Student: The starting design is an 83-residue minibinder against the BURP domain of USP, the unknown seed protein of Vicia faba.

Target: LFFEHDLHPGKNFNLGHTNSVGSIIRPFTKSRQGVTDSIWLANKEKQSLEDFCYSPTAIAEHKHCVSSLKSMIDQVISHFGSTKIKAISSNFAPYQDQYVVEDVKKVGDNAVMCHRLNFEKVVFNCHQVRDTTAYVVSLVASDGTKTKALTVCHHDTRGMNPELLYEALEVTPGTVPVCHFIGNKAAAWVPN

Starting design: QSEISFEFYVSEDGKPSKFPIAYLIYIAIKFANEDGLRLLKKYRKKHPDKIVDKGIKLATRKINGEDVDDEFDDFDDFDDFIE

Backbone model:
């Protein structure tokens, strides 16, 4: 998690190999178990379904789970009511300590974000939060390697988990725009 | 014809993500999407793959006006790209 006002060229991120700010963090969850990809371990798979699929929607959130890629795409198109959409993905998986922002490109508003939950069976959680902007962020790692990260910034943070948000940024939901990186096995769907 | 467009970004190791290939296959066939077919062919040149070849064949037939619904309904192998 990070502030949108910090997302600019020259910003330095410390994204170590642990549960860093730059790993997949899904702040619209009732529990802390929904924070990282490590929640897909065997016993955590049931908790991920309860956290993302069966739990009530958060404030300003629309969400659903689907069991196939076919269902995901059909429901996204139905949700927008149009095939005038853009599909965006990246393979961002940080394994170095430090990354510097080289560029920030806005790619759309009102994104539907779909994440594969890591179960033996295919399950995607798709959700949309009001007042969301998607960016592609160009990053330079400490060894000079260039990569791009799909990023989502939420202007309406009222539905975020207050413990996760306070532990990461020392703010409460509903006060300031908050962003997070999107890892692999995820797609952003935005209107064109 | 579908107006769906695509943006893909590679990881630090330069390897393409398999996940976009899965929805490229579905969209190219389901919606006769010519841009999706073009991107599948571009991927195929660098990364030979039997599932991608089947997707290209079905998408080409669909774009040419053939009815591929029965074969498409049976084609679930591309979901393996969602690993």
């Amino acid at each position: 998690l990070f502030f949108e006002h910090d997302l600019h060229p020259g910003k330095n991120f410390n994204l170590g190999h642990t549960n860093s700010v730059g790993s997949i963090i899904r702040p619209f969850t009732k529990s802390r178990q929904g924070v990282t990809d490590s929640i897909w371990l065997a016993n955590k798979e049931k908790q991920s379904l309860e956290d993302f699929c069966y739990s009530p929607t958060a404030i300003a959130e629309h969400k659903h789970c689907v069991s196939s890629l076919k269902s995901m795409i059909d429901q996204v198109i139905s949700h927008f009511g149009s095939t005038k959409i853009k599909a965006i993905s990246s393979n961002f998986a940080p394994y170095q300590d430090q990354y510097v922002v080289e560029d920030v490109k806005k790619v759309g508003d009102n994104a539907v974000m779909c994440h594969r939950l890591n179960f033996e069976k295919v399950v995607f959680n798709c959700h949309q939060v009001r007042d969301t902007t998607a960016y592609v962020v160009s990053l330079v790692a400490s060894d000079g390697t260039k990569t791009k990260a799909l990023t989502v910034c939420h202007h309406d943070t009222r539905g975020m988990n207050p413990e996760l948000l306070y532990e990461a940024l020392e703010v409460t939901p509903g006060t300031v725009p908050v962003c997070h990186f999107i890892g692999n096995k995820a797609a952003a769907w935005v209107p064109n | 014809q579908s107006e769906i467009s695509f943006e893909f970004y590679v990881s630090e190791d330069g390897k393409p993500s398999k996940f976009p290939i899965a929805y490229l296959i579905y969209i190219a066939i389901k919606f006769a999407n010519e841009d999706g077919l073009r991107l599948l062919k571009k991927y195929r040149k660098k990364h030979p793959d039997k599932i991608v070849d089947k997707g290209i064949k079905l998408a080409t037939r669909k774009i040419n006006g053939e009815d591929v619904d029965d074969e498409f309904d049976d084609f679930d192998d591309f979901d393996d790209f969602i690993e």

How does it sit?

Tutor: The structures and binding outcomes here are all computer predictions, not measurements. The binder's first helix lays F19, Y23, Y26 and F31 across a largely nonpolar target surface that includes L69, I73, I77, F124 and W189. Binder F78 and I82 join them around target L69. The binder's opening loop forms backbone hydrogen bonds with target A87 and S89.

Student: The first step changes S to Q at position 11, where the serine rests against target N91. What happens?

Tutor: Predicted binding is weaker, so the start remains the working design. Glutamine adds a hydrogen bond to N91, but contacts near the binder's N-terminus rearrange. The local contacts don't explain the drop.

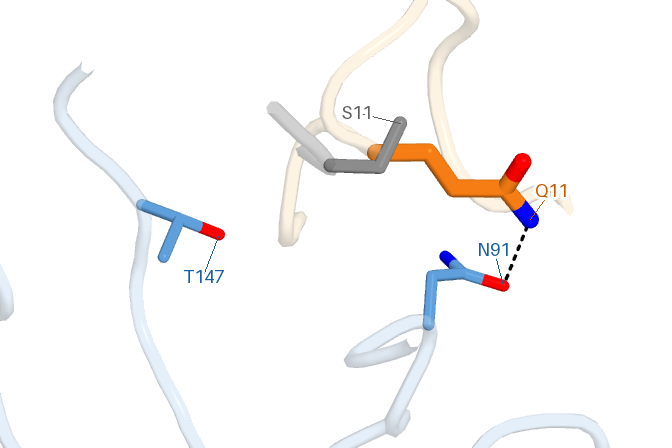
S to Q at position 11 beside target N91 and T147, with the old side chain gray, the new one orange and target residues blue. Here and below, any dashes link polar atoms that lie close in one sampled model; the text follows the consensus of the predictions, so the two can differ.

Student: What about A to Y at position 22 with F to V at position 31? The alanine grazes target L69, and the phenylalanine lies against target I77 and T83.

Tutor: The pair ranks far lower and is dropped. The binder has no reliable placement, so there are no contacts to read. Tyrosine may crowd the interface, or valine may leave a gap.

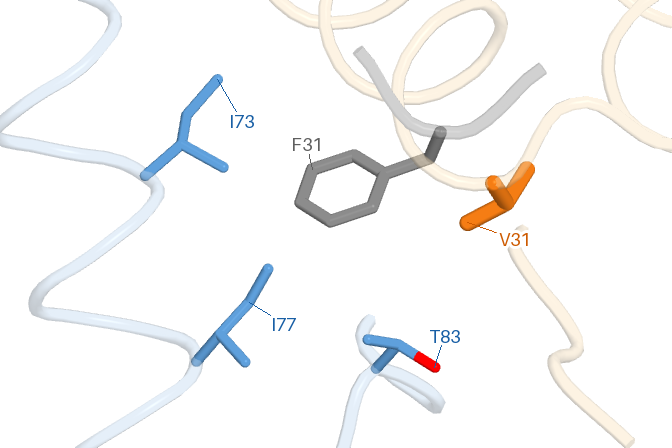
F to V at position 31, with target I73, I77 and T83.

Student: Next come V to P at position 10 and F to D at position 75. The valine brushes target T147 and K148, and the phenylalanine's backbone hydrogen-bonds to target K70.

Tutor: The ranking hardly moves, and neither is kept. Proline only skims target N91, and aspartate has no lasting contact, suggesting that the bond from position 75 is dispensable.

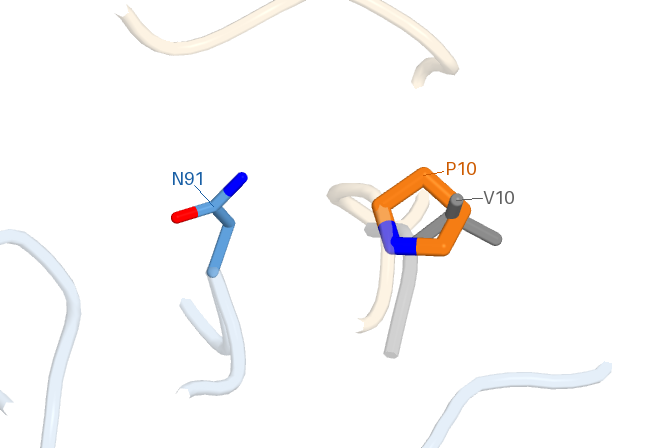
V to P at position 10, with target N91.

Student: And R to K at position 61 with E to F at position 83? The arginine has no regular target partner, while the glutamate just reaches target R116 and K185.

Tutor: This probably weakens predicted binding, so it is set aside. Lysine stays out of contact, and phenylalanine settles against target R116, F124, K185 and A186. Losing an acid beside basic residues might outweigh that packing.

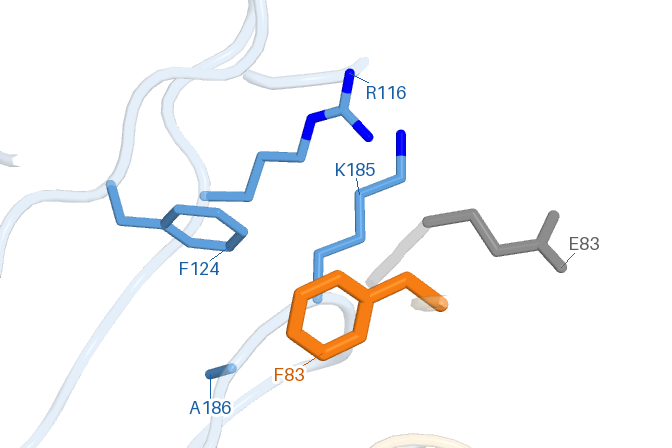
E to F at position 83, with target R116, F124, K185 and A186, and the old binder overlaid on the new pose.

Student: How about D to W at position 79? The aspartate lightly touches target L69.

Tutor: The calculation strongly disfavors it, and aspartate stays. No dependable pose emerges. Perhaps the bulky indole cannot fit where this helix meets the target.

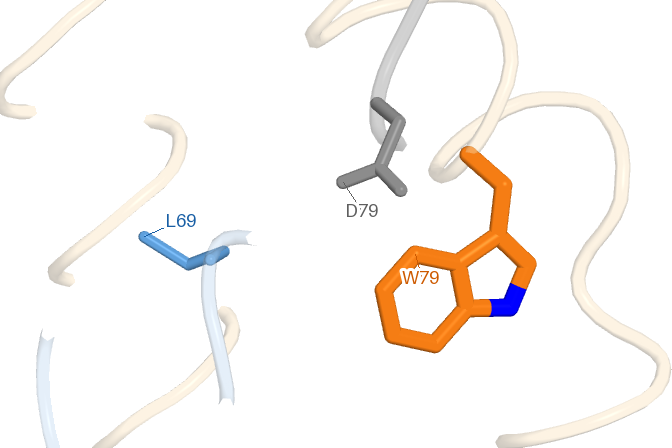
D to W at position 79, with target L69.

Student: Then I to L at position 4, where isoleucine makes no persistent target contact?

Tutor: It ranks higher and becomes the working design. Leucine makes no persistent contact either. Binder F19 gains a backbone hydrogen bond to target S89, and binder S5 loses its bond to target N192. The effect may be indirect, through the loop's shape.

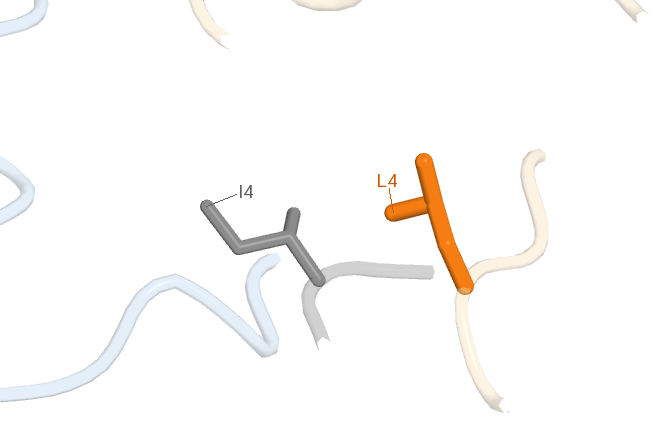
I to L at position 4, with no target residue near enough to draw.

Student: Now E to N at position 12 and F to Y at position 19. The glutamate meets target Y95, T145 and T147, and the phenylalanine nestles among target L69, M72, F124 and their neighbors.

Tutor: They are predicted to weaken binding and are discarded. Asparagine hydrogen-bonds to target T147 and the N91 backbone. Tyrosine loses target M72 and the backbone bond to S89. Its hydroxyl may suit this greasy pocket poorly, though either change could be responsible.

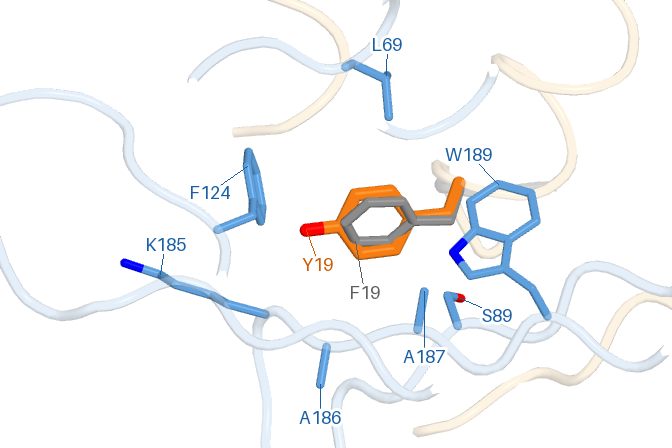
F to Y at position 19, with target L69, S89, F124 and A187.

Student: What does E to D at position 12 do alone, starting from those same glutamate contacts?

Tutor: It ranks about level and isn't adopted. The shorter acid only brushes target A93, so glutamate's packing seems to count for little.

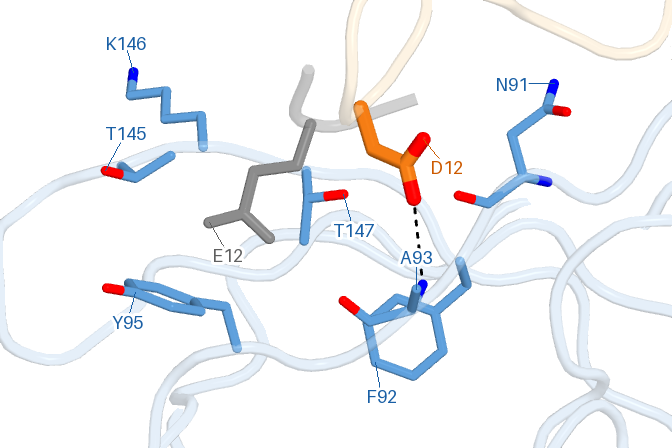
E to D at position 12, with target A93, Y95, T145 and T147.

Student: Suppose E to D at position 12 comes with P to H at position 20, where proline sits against target A87.

Tutor: Predicted binding is stronger, and both enter the working design. Aspartate hydrogen-bonds to target T147. Histidine touches target K86 and A87 and bonds to the A87 backbone. Since aspartate alone is neutral, histidine appears to help in this setting, though the new bonds need not be the reason.

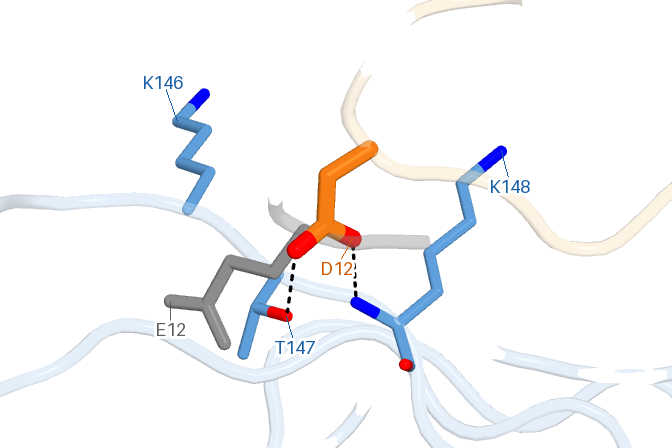
E to D at position 12, with target K146, T147 and K148, and the old binder overlaid on the new pose.

Student: Next are V to L at position 10 and Y to V at position 23. The valine skims target S89 and K148. The tyrosine contacts target I73, I77, I85 and W189 and hydrogen-bonds to the T83 backbone.

Tutor: The result is far inferior by the score and is dropped. The binder shifts, leucine finds no stable partner, and the new valine retains only W189. Binder F19 also loses target M72 and F124. Removing the ring plausibly unseats the helix, but that change isn't isolated.

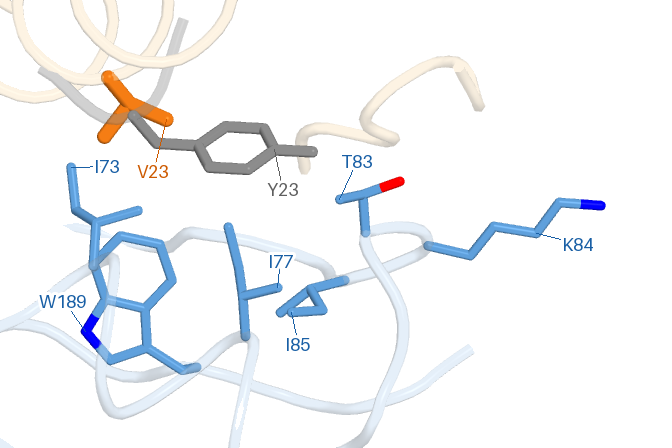
Y to V at position 23, with target I73, I77, T83, I85 and W189.

Student: And H to F at position 20? Histidine has its contacts with target K86 and A87, including the backbone bond.

Tutor: Predicted binding is essentially unchanged, so histidine stays. Phenylalanine covers the same residues without the hydrogen bond, which suggests that bond is optional.

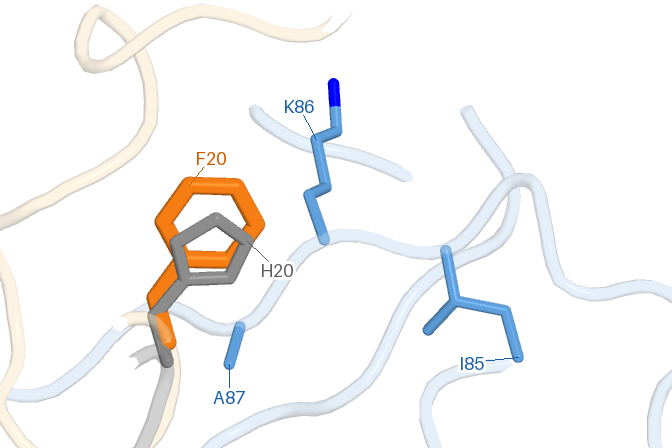
H to F at position 20, with target I85, K86 and A87.

Student: What about V to P at position 10 by itself? Valine is still at the edge of target S89 and K148.

Tutor: It ranks slightly higher and is carried forward. Proline lies against target I88, S89 and S90, and its ring may steady the loop. It lacks those contacts in the earlier, neutral pairing, so its value seems to depend on context.

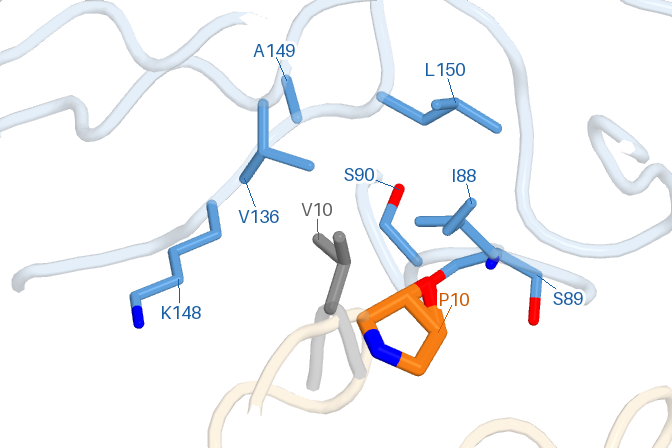
V to P at position 10, with target I88, S89, S90 and K148.

Student: Now F to M at position 19 with F to D at position 72. The first ring sits among target L69, M72, F124, A186, A187 and W189. The second residue leans on target K70 and bonds to it through the backbone.

Tutor: Predicted binding is far weaker, and both phenylalanines stay. The pose is too uncertain to interpret. Losing aromatic packing at both sites may be the cause, but their shares can't be separated.

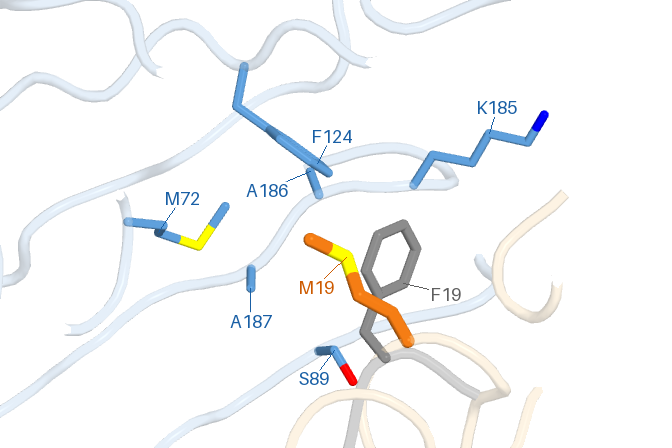
F to M at position 19, with target M72, F124, A186 and A187, and the old binder overlaid on the new pose.

Student: What if H to P at position 20 restores the starting residue, where histidine meets target K86 and A87?

Tutor: It is roughly a tie, and histidine remains. Proline touches only A87, while binder E7 gains a salt bridge to target K105. With proline at position 10, histidine apparently offers no clear advantage.

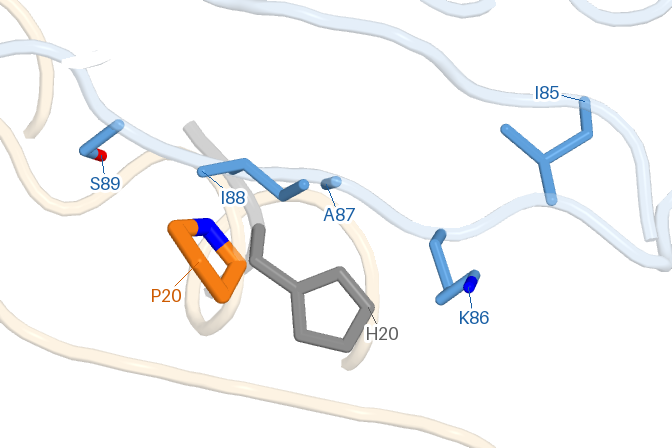
H to P at position 20, with target K86, A87 and I88.

Student: Then H to F at position 20 with I to V at position 82? Histidine sits as before, and isoleucine presses against target L69 and F124.

Tutor: This ranks much lower and is left behind. The pose moves, with phenylalanine against target A87 and S89. Valine keeps isoleucine's partners and adds a backbone bond to target R116, but binder F19 loses target A187 and W189. The earlier tie for phenylalanine casts suspicion on the smaller valine, although the background differs.

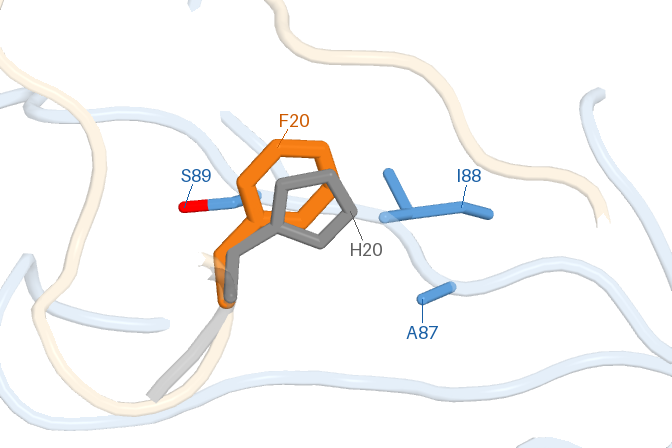
H to F at position 20, with target A87, I88 and S89, and the old binder overlaid on the new pose.

Student: How do S to L at position 2 and Y to H at position 23 fare? Serine grazes target N192. Tyrosine contacts target I73, I85 and W189 and bonds to the T83 backbone.

Tutor: The calculation has no real preference, and neither is retained. Leucine makes only glancing contacts. Histidine keeps the T83 bond, I85 and W189, and trades target I73 for I77. Another polar ring seems able to do tyrosine's job.

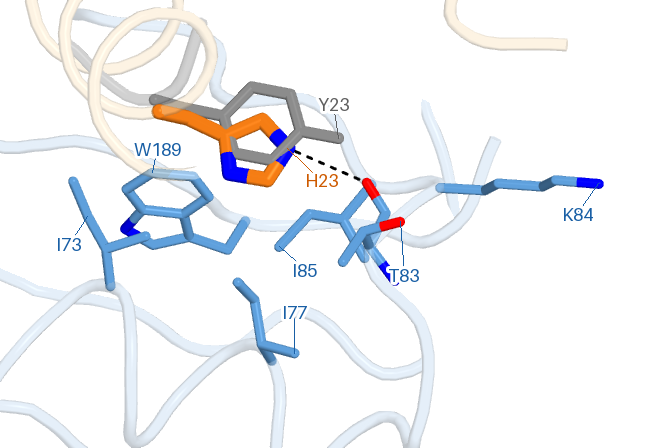
Y to H at position 23, with target I73, I77, T83, I85 and W189.

Student: And F to H at position 31, where phenylalanine rests on target T83?

Tutor: It ranks about the same, leaving the working design as it is. Histidine rests on T83 too, so this spot appears to tolerate a more polar ring.

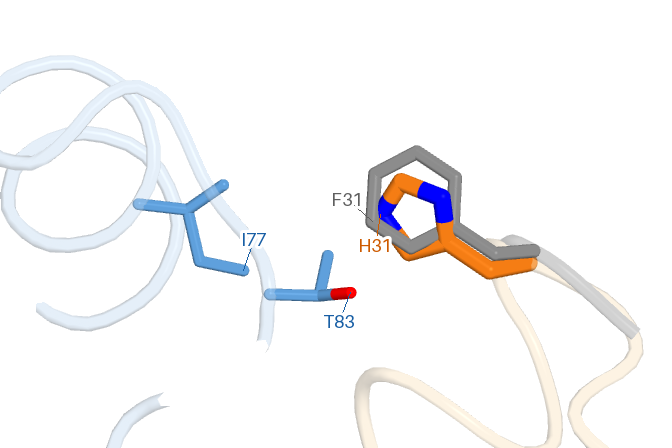
F to H at position 31, with target I77 and T83.

Student: What about D to W at position 12 with F to M at position 19? Aspartate hydrogen-bonds to target T147, and phenylalanine fills its pocket beside target F124.

Tutor: The calculation disfavors the pair, so it isn't kept. Tryptophan spreads over target N91 through Y95 and T147, bonding to the N91 backbone. Methionine keeps much of the pocket but loses target F124 and A186. A flexible chain may fill it less well than a ring, though tryptophan could also contribute to the drop.

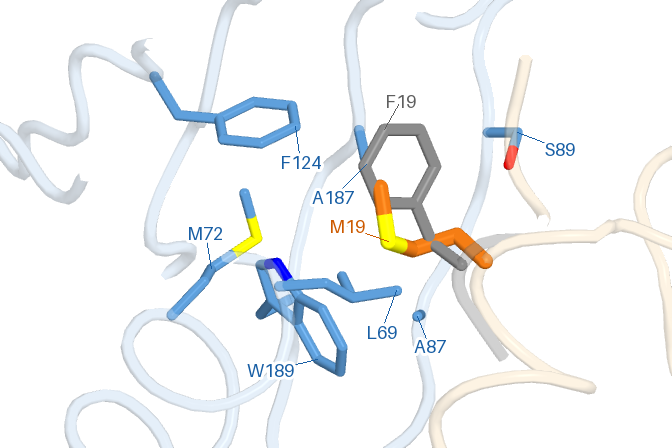
F to M at position 19, with target L69, M72, F124 and W189.

Student: Which design ranks highest overall?

Tutor: The one carrying I to L at position 4, V to P at position 10, E to D at position 12 and P to H at position 20. Its predicted binding is far stronger than the start's, and its interface is modelled with confidence.

Final design: QSELSFEFYPSDDGKPSKFHIAYLIYIAIKFANEDGLRLLKKYRKKHPDKIVDKGIKLATRKINGEDVDDEFDDFDDFDDFIE

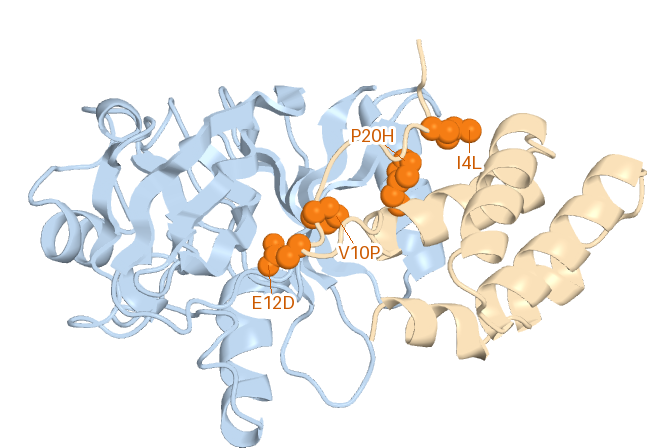
The final complex, with the target pale blue, the binder pale orange and side chains that differ from the start as orange spheres.

Student: So what does this target want from a binder?

Tutor: The predictions favor an aromatic helix face against the target's nonpolar patch. That means phenylalanine at binder position 19, beside target L69, M72 and F124, and a hydrogen-bonding ring, tyrosine or histidine, at 23. Binder Y26 and F78, never varied here, extend that packing, along with isoleucine at 82. In the binder's loop, the calculation favors leucine at 4 and, slightly, proline at 10. Position 12 accepts either acid, 20 accepts histidine, phenylalanine or proline, and 31 accepts phenylalanine or histidine.

The clearest thing to avoid is tryptophan at 79, and glutamine at 11 is also disfavored. Designs that replace F19, put valine at 23, 31 or 82, or carry tyrosine at 22 or aspartate at 72 rank lower too, though that evidence comes from paired changes. Overall, the predictions favor keeping the nonpolar core seated over adding contacts around its rim.